The surface covered by the binder, a 124-residue nanobody, consisted of a helical face and the neighboring strands and loops of an Activator of Hsp90 ATPase homologue 1/2-like C-terminal domain-containing protein from the FCB group. All structures and effects on binding were computed rather than measured, and may be mistaken.

Target sequence: MHHPIKSKNMDNDKLVIEHIYDASGEKTWNALTDIAQMKQWYFPQLADFKPKAGFQTEFNVHHEGKDFVHIWKVTEVIPLQKIAYEWRYAGYPGNSLLQFEISPKGEKTKLTLTHSGLASFKPEEFPALSKDNFMLGWTHFTTALGDFIQ

Starting binder sequence: QVQLQESGGGLVQAGGSLRLSCTTSGFTSNIYFISWFRQAPGEEREFVGAIYPRGDYTDYADSVKGRFTISRDNAKNTFYLQMNSLKTEDTAVYYCAKIDVVGGFASGEEDAYWGQGTQVTVSS

This is the structural model for those sequences.
């Protein structure tokens, strides 16, 4: 299969997803940064995580005979506001940046997820690592986050 | 055993509407999308749209956006493709597929589970 969802007429380097959650900023922040919570809604394969700039971790997701060893490096943490980390795969080209930003929206919390640098994964050579496939994945994870905190 | 079965295809005049169904069984994964594809004779299979069942997210190919809508039933084992304002270029065999989410991204179609297809023919 070449593509499960047709990309929009925007560039292939960056995606943005916004959600408004019926949850406090503190509850949302803890879900994004506490490893025990992250293993419930995000990646159960996570081995270690600390929300500290410079912290690096790796973990494997295995699917259909292929290994996708995630390598994350935390680049920025602003408590209750922002966490960002570089996101790449061992043995694949490229490096990307994932950013979670939260802000108050009345009694609720607005999340803005930005994943940039996606063109560096060379999706013309590695079609599984396309922007559209990441958009589908992030749609799943941001929905799962909402189910977890609301 | 994962199974998908399309139904509801047929002949319809241009400008008309048709609703396709995709009945599913044997699903064991919580992390997936249901996608619709179509293939006209002599052409490659083309993405039509997708739905994330847990959160009602949908997306569509530009060629069908605004005319086609994907939804699911309350029992969560049947997915629908509502096709409105049909055009002769919408003539194709329509397939539904289960696409797993892996490693932060959706898997490729070679790893998907496919239905048998249902023919849609739009006459002028």
């Amino acid at each position: 299969m070449h593509h499960p969802i047709k990309s929009k007429n925007m560039d292939n380097d960056k995606l943005v997803i916004e959600h408004i959650y019926d949850a406090s900023g503190e509850k949302t922040w803890n879900a994004l940064t506490d490893i025990a919570q992250m293993k419930q809604w995000y990646f159960p394969q996570l081995a270690d995580f600390k929300p500290k700039a410079g912290f690096q971790t790796e973990f494997n997701v295995h699917h259909e005979g292929k290994d996708f060893v995630h390598i994350w490096k935390v680049t920025e943490v602003i408590p209750l506001q922002k966490i960002a980390y570089e996101w790449r795969y061992a043995g694949y080209p490229g490096n990307s940046l994932l950013q979670f930003e939260i802000s108050p929206k009345g009694e609720k919390t607005k999340l803005t997820l930005t994943h940039s640098g996606l063109a560096s994964f060379k999706p013309e050579e590695f079609p599984a690592l396309s922007k559209d496939n990441f958009m589908l994945g992030w749609t799943h994870f941001t929905t799962a986050l909402g189910d977890f905190i609301q | 055993q994962v199974q998908l079965q399309e139904s509801g295809g047929g002949l319809v005049q241009a400008g008309g509407s048709l609703r396709l169904s995709c009945t599913t069984s044997g699903f064991t994964s919580n992390i997936y999308f249901i996608s619709w594809f179509r293939q006209a004779p002599g052409e490659e299979r083309e993405f039509v749209g997708a739905i994330y069942p847990r959160g009602d997210y949908t997306d569509y190919a530009d060629s069908v956006k605004g005319r086609f809508t994907i939804s699911r039933d309350n029992a969560k084992n049947t997915f629908y493709l509502q096709m409105n304002s049909l055009k002769t270029e919408d003539t194709a065999v329509y397939y539904c597929a289960k696409i797993d989410v892996v490693g932060g991204f959706a898997s490729g179609e070679e790893d998907a589970y496919w239905g048998q297809g249902t023919q849609v023919t739009v006459s002028s």

Initially, the binder's CDR1 and CDR2 loops lay against target Leu136, Thr139, His140 and Thr143, while CDR3 reached from target Asn133 to His63, Phe68, His70 and Tyr89. Each candidate was made from, and compared with, the best design so far.

G103E ranked about level with the starting design and was not kept. The backbone of binder Gly103 had hydrogen-bonded to target His70 and Tyr89, whereas glutamate only grazed target Phe43, Gln45, Val61 and His62. The binder shifted, gaining some contacts and losing others, which may have balanced out.

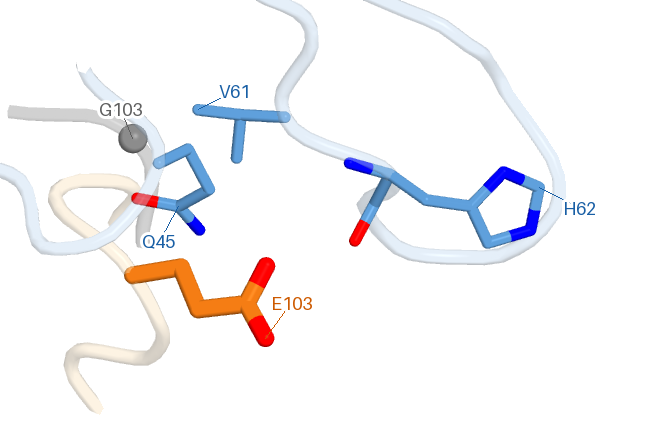
G103E near target Gln45, Val61 and His62 (blue), with the old side chain gray, the new one orange and the old binder laid onto the new pose. Dashes in these pictures mark polar contacts in a single prediction; the description keeps to bonds found in a majority of the models.

D100N ranked lower. Asp100 in CDR3 had rested against target His63, and the asparagine variant could not be placed reliably. Because the two side chains are similar in size, the negative charge may have mattered.

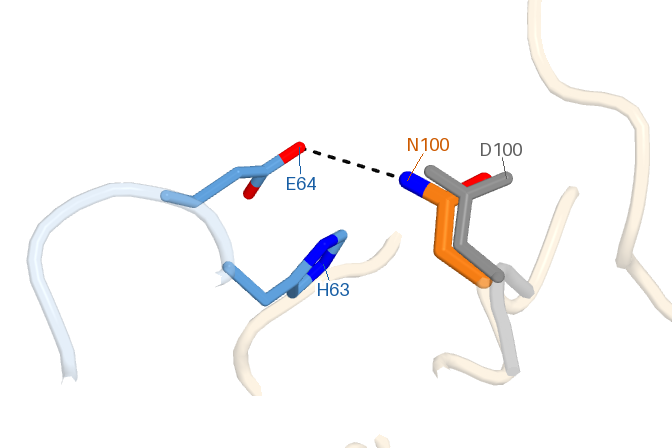
D100N with target His63 and Glu64.

A112Y came out ahead in the prediction and was carried forward. Ala112 in CDR3 had made no consistent contact, while tyrosine brushed target Pro4 and Asn133. The larger ring may have covered some additional surface, although such light contacts explained little.

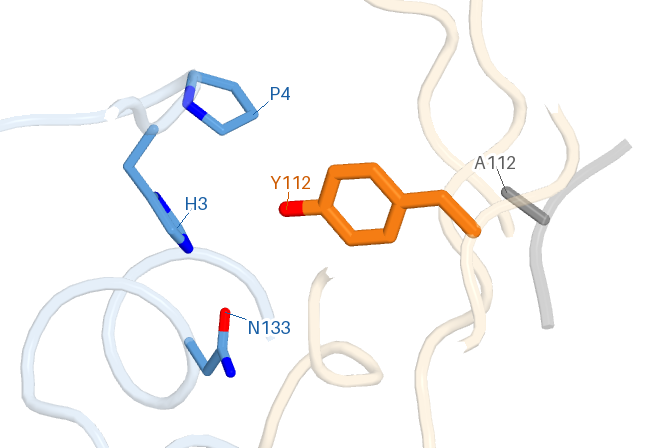
A112Y with target His3, Pro4 and Asn133.

R54K with D111T was disfavored by the calculation. Binder Arg54 (CDR2) and Asp111 (CDR3) had formed salt bridges with target Asp147 and Lys66, respectively, and the candidate had no dependable pose. Lysine keeps the charge with a shorter reach and threonine is neutral, so either pairing could have suffered.

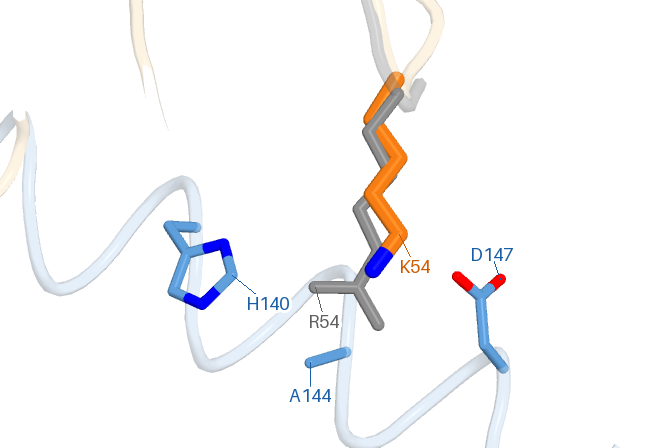
R54K with target His140, Ala144 and Asp147.

Predicted binding was much weaker with Y57M and A106D. Tyr57 in CDR2 had lain against target Ile5 and Thr139. Ala106 in CDR3 had fitted against target Asn133 and Leu136, sharing a backbone hydrogen bond with the former. A carboxylate could be costly in that close setting, but the new pose was uncertain and the mutations were not separated.

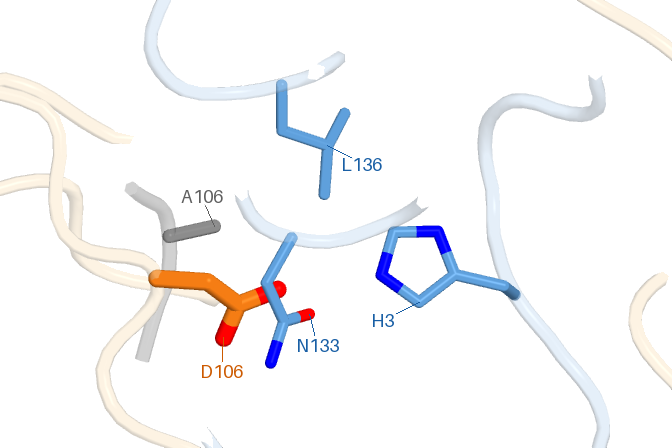
A106D with target His3, Asn133 and Leu136, the variant laid onto the earlier design's pose.

I31R ranked far lower. Ile31 in CDR1 had leaned on target His140, and with arginine the binder's placement became unreliable. No new contacts were therefore available to explain why the long, charged side chain fared poorly in this background.

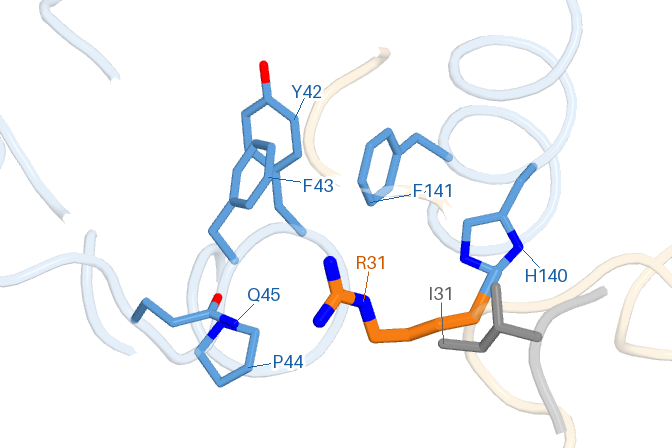
I31R with nearby target residues, including Phe43, His140 and Phe141.

P53R was predicted to be harmless but offered no gain, so proline stayed. Neither residue at this CDR2 position engaged the target consistently, in keeping with the unchanged ranking.

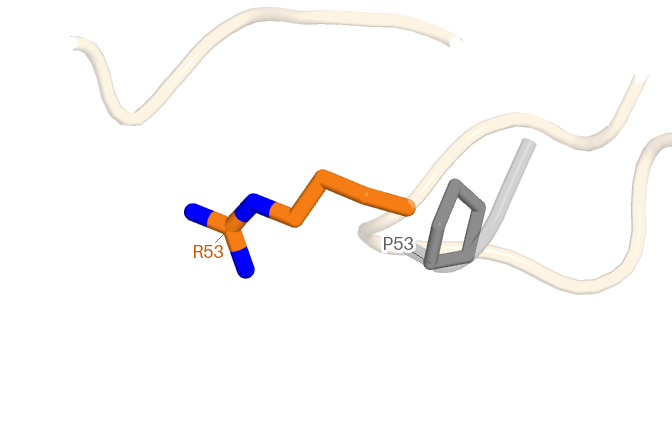
P53R, with no target residue close enough to be drawn.

The D59M candidate came out behind. Asp59 in CDR2 had only skimmed target Pro4, Ile5 and Lys6, whereas methionine settled against target Leu136. However, binder Phe105 lost its contact with target Asn133, and binder Ala106 lost its backbone-to-backbone hydrogen bond to that residue. These losses may have outweighed the new hydrophobic contact.

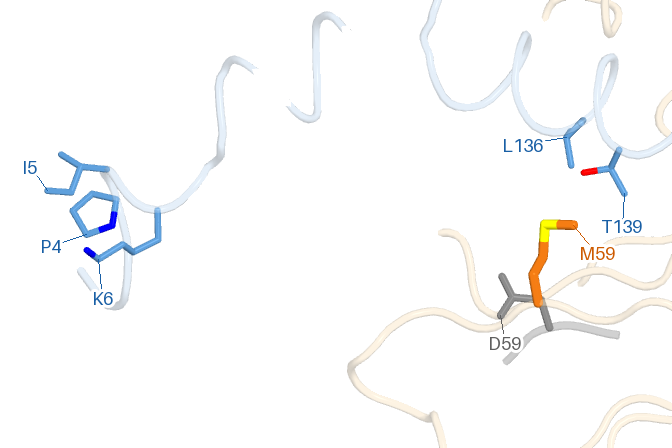
D59M with target Pro4, Ile5, Lys6, Leu136 and Thr139.

E110L weakened predicted binding. Glu110 in CDR3 had formed a salt bridge with target Lys66, which an uncharged leucine cannot do. That loss was a plausible cause, although the variant gave no trustworthy pose.

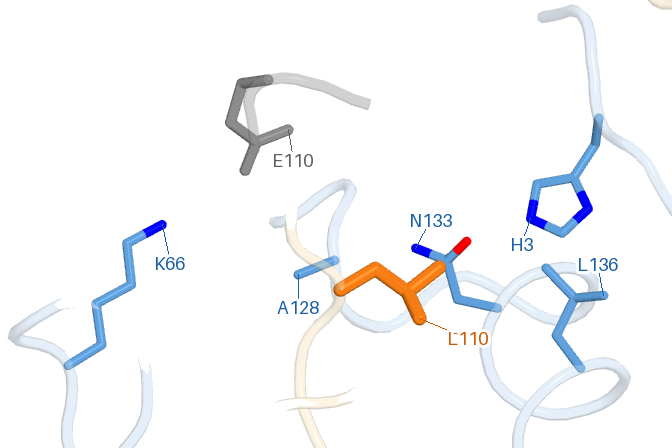
E110L laid onto the earlier design's pose, with target residues including Lys66, Ala128 and Asn133.

The calculation strongly disfavored G55Q. Gly55 in CDR2 had been just within reach of target Thr143, and the glutamine variant could not be positioned with confidence. The loop may have needed the small size of glycine, or a backbone conformation that other residues adopt less easily.

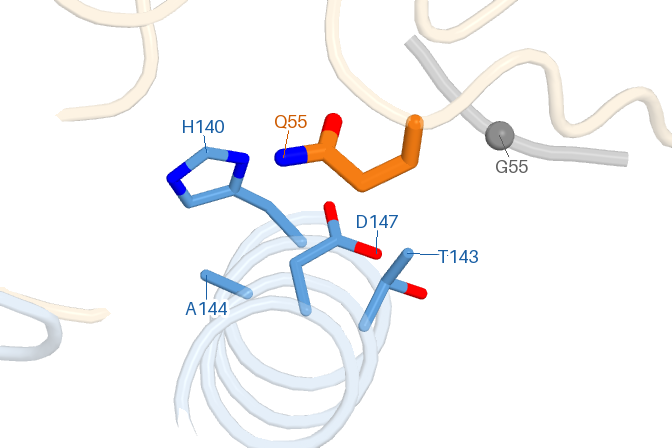
G55Q with target His140, Thr143, Ala144 and Asp147.

Together, Y57I and Y112H ranked lower. Binder Ile57 retained the contacts with target Ile5 and Thr139, while binder His112 gave up the light ones with target Pro4 and Asn133. Both mutations replaced tyrosine with something smaller, and the decline could not be assigned to either.

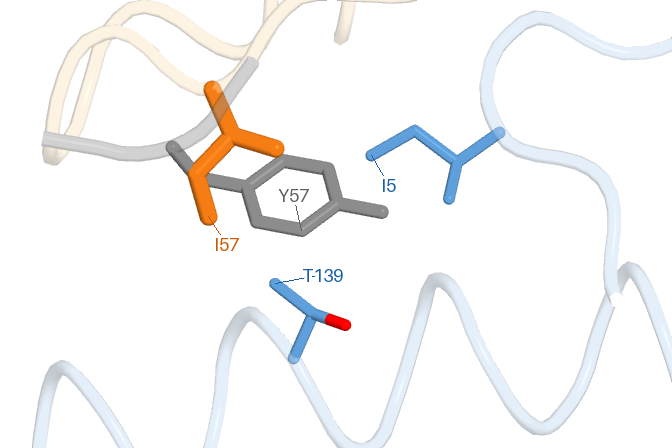
Y57I with target Ile5 and Thr139.

Y57E was predicted to be harmful. Glutamate still met target Ile5 but no longer lay against Thr139. A broad aromatic ring probably suited the nonpolar parts of those side chains better than a carboxylate did.

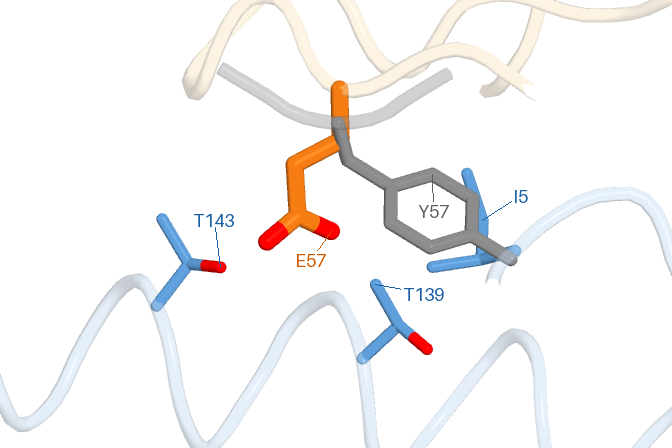
Y57E with target Ile5, Thr139 and Thr143.

Y52L ranked higher and became part of the best design so far. Leucine at this CDR2 position preserved the packing against target His140 and Thr143 without tyrosine's hydrogen bond to His140, and binder Asp100 gained a hydrogen bond to target His63. Nonpolar fit thus appeared to matter more here than the hydroxyl, though the new CDR3 bond may also have contributed.

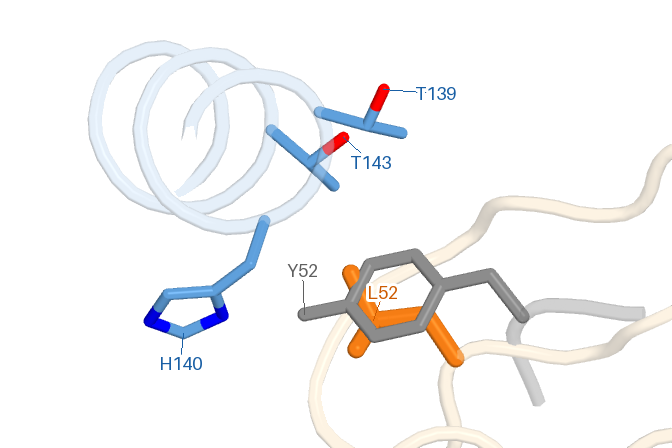
Y52L with target Thr139, His140 and Thr143.

P53R, now made beside binder Leu52, left the ranking essentially unchanged and was not retained. As before, neither proline nor arginine held a lasting contact with the target.

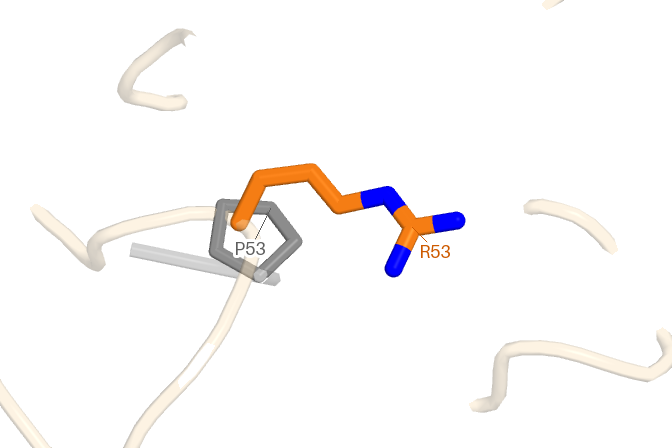
P53R, with no target residue near enough to appear.

With I31R and A106S, predicted binding was stronger, and both were carried forward. Binder Arg31 extended the contact with target His140 to Phe141. Binder Ser106 kept the backbone hydrogen bonds to target Asn133, added one through its side chain and remained against target Leu136. The salt bridge from binder Asp111 to target Lys66 was lost. Since I31R alone had ranked far lower, its effect may have depended on Ser106 or the intervening Y52L, and neither new mutation could be credited separately.

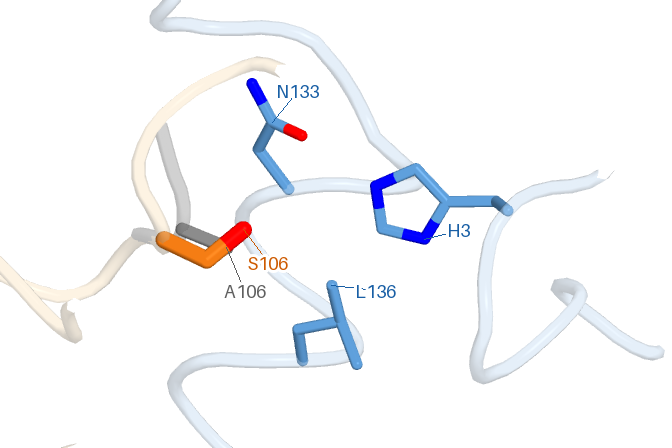
A106S with target His3, Asn133 and Leu136.

F33S came out far behind in the prediction. Phe33 in CDR1 had spanned target Leu136, Thr139 and His140, whereas serine made a hydrogen bond to His140 with the binder in a different pose. A small polar group apparently could not replace a ring lying across the helix.

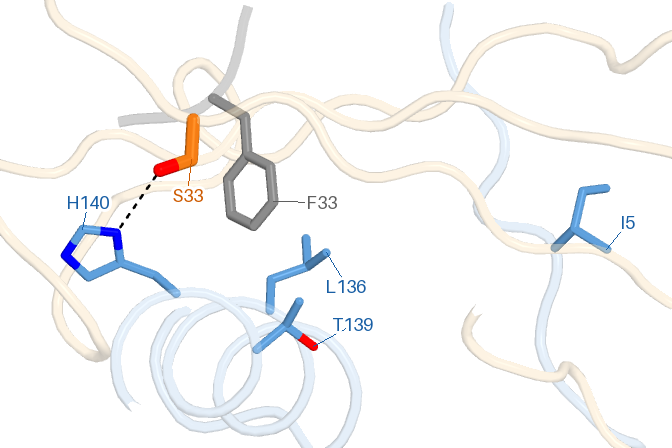
F33S with target Ile5, Leu136, Thr139 and His140.

The candidate combining D59W and G103I was strongly disfavored by the calculation. Binder Asp59 had lightly touched target Pro4, and the binder's Gly103 backbone had hydrogen-bonded to target His70 and Tyr89. Added bulk at either site could have interfered, but no reliable pose emerged to show it.

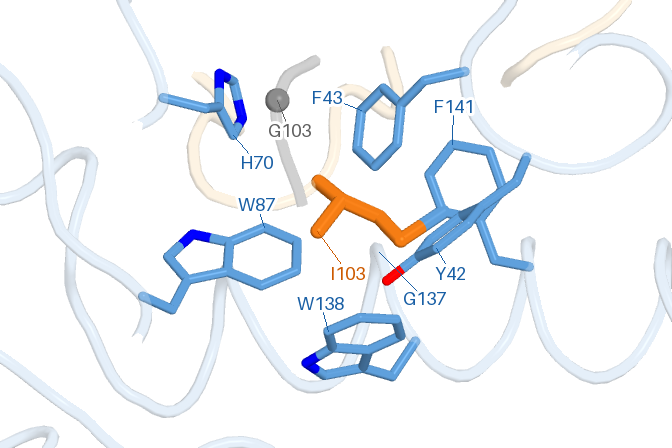
G103I with target residues including Phe43, His70, Trp87 and Trp138.

R31T with G103P ranked far lower. The contacts of binder Arg31 with target His140 and Phe141, and of binder Gly103 with target His70 and Tyr89, gave way to an uncertain placement. Threonine has less reach than arginine, while proline restricts the backbone and lacks an amide hydrogen, so either could have been responsible.

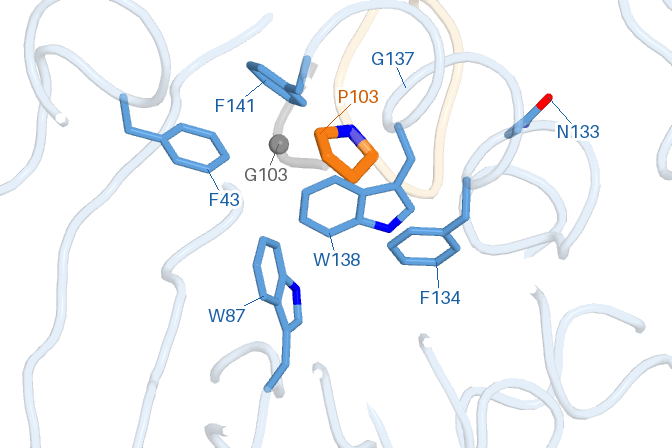
G103P laid onto the earlier design's pose, with target residues including Phe43, Trp87, Phe134 and Phe141.

The best design overall carried I31R, Y52L, A106S and A112Y, and ranked far higher than the starting design, with a confidently predicted interface.

Final binder sequence: QVQLQESGGGLVQAGGSLRLSCTTSGFTSNRYFISWFRQAPGEEREFVGAILPRGDYTDYADSVKGRFTISRDNAKNTFYLQMNSLKTEDTAVYYCAKIDVVGGFSSGEEDYYWGQGTQVTVSS

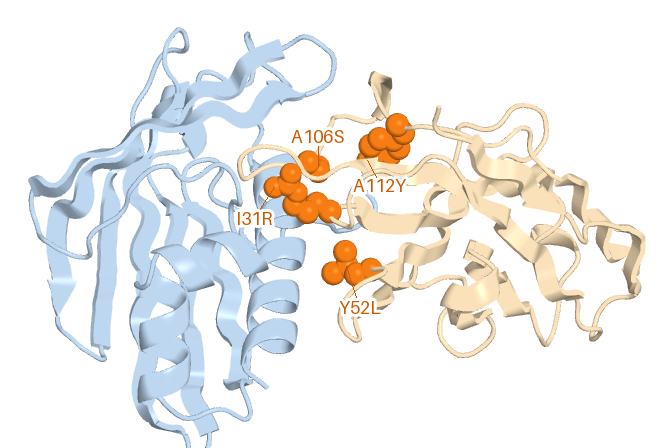
The whole final complex, with the target pale blue, the binder pale orange and the side chains that differ from the start as orange spheres.

Overall, the predictions favored a binder that covered the target helix from Leu136 to Ala144 with largely nonpolar contacts. These came from aromatic rings at binder positions 33 and 57, leucine at 52 and valine at 101, flanked by long arginines at 31 and 54. Arg31 was favored only in the company of Leu52 and Ser106.

In CDR3, the favored arrangement placed Asp100 and Val102 against target His63, the Gly103 backbone against target His70 and Tyr89, and the Phe105 ring among target Phe68, Tyr89, Leu129 and Phe134. It also included a small residue at binder position 106 that hydrogen-bonded to target Asn133, and tyrosine at 112.

The predictions argued against removing the binder's negative charge at 100 or 110, and against serine at 33, glutamine at 55, glutamate at 57 or methionine at 59. Glycine remained the cautious choice at 103, where glutamate was tolerated with a shifted pose, while isoleucine and proline appeared only in double mutants that ranked far lower.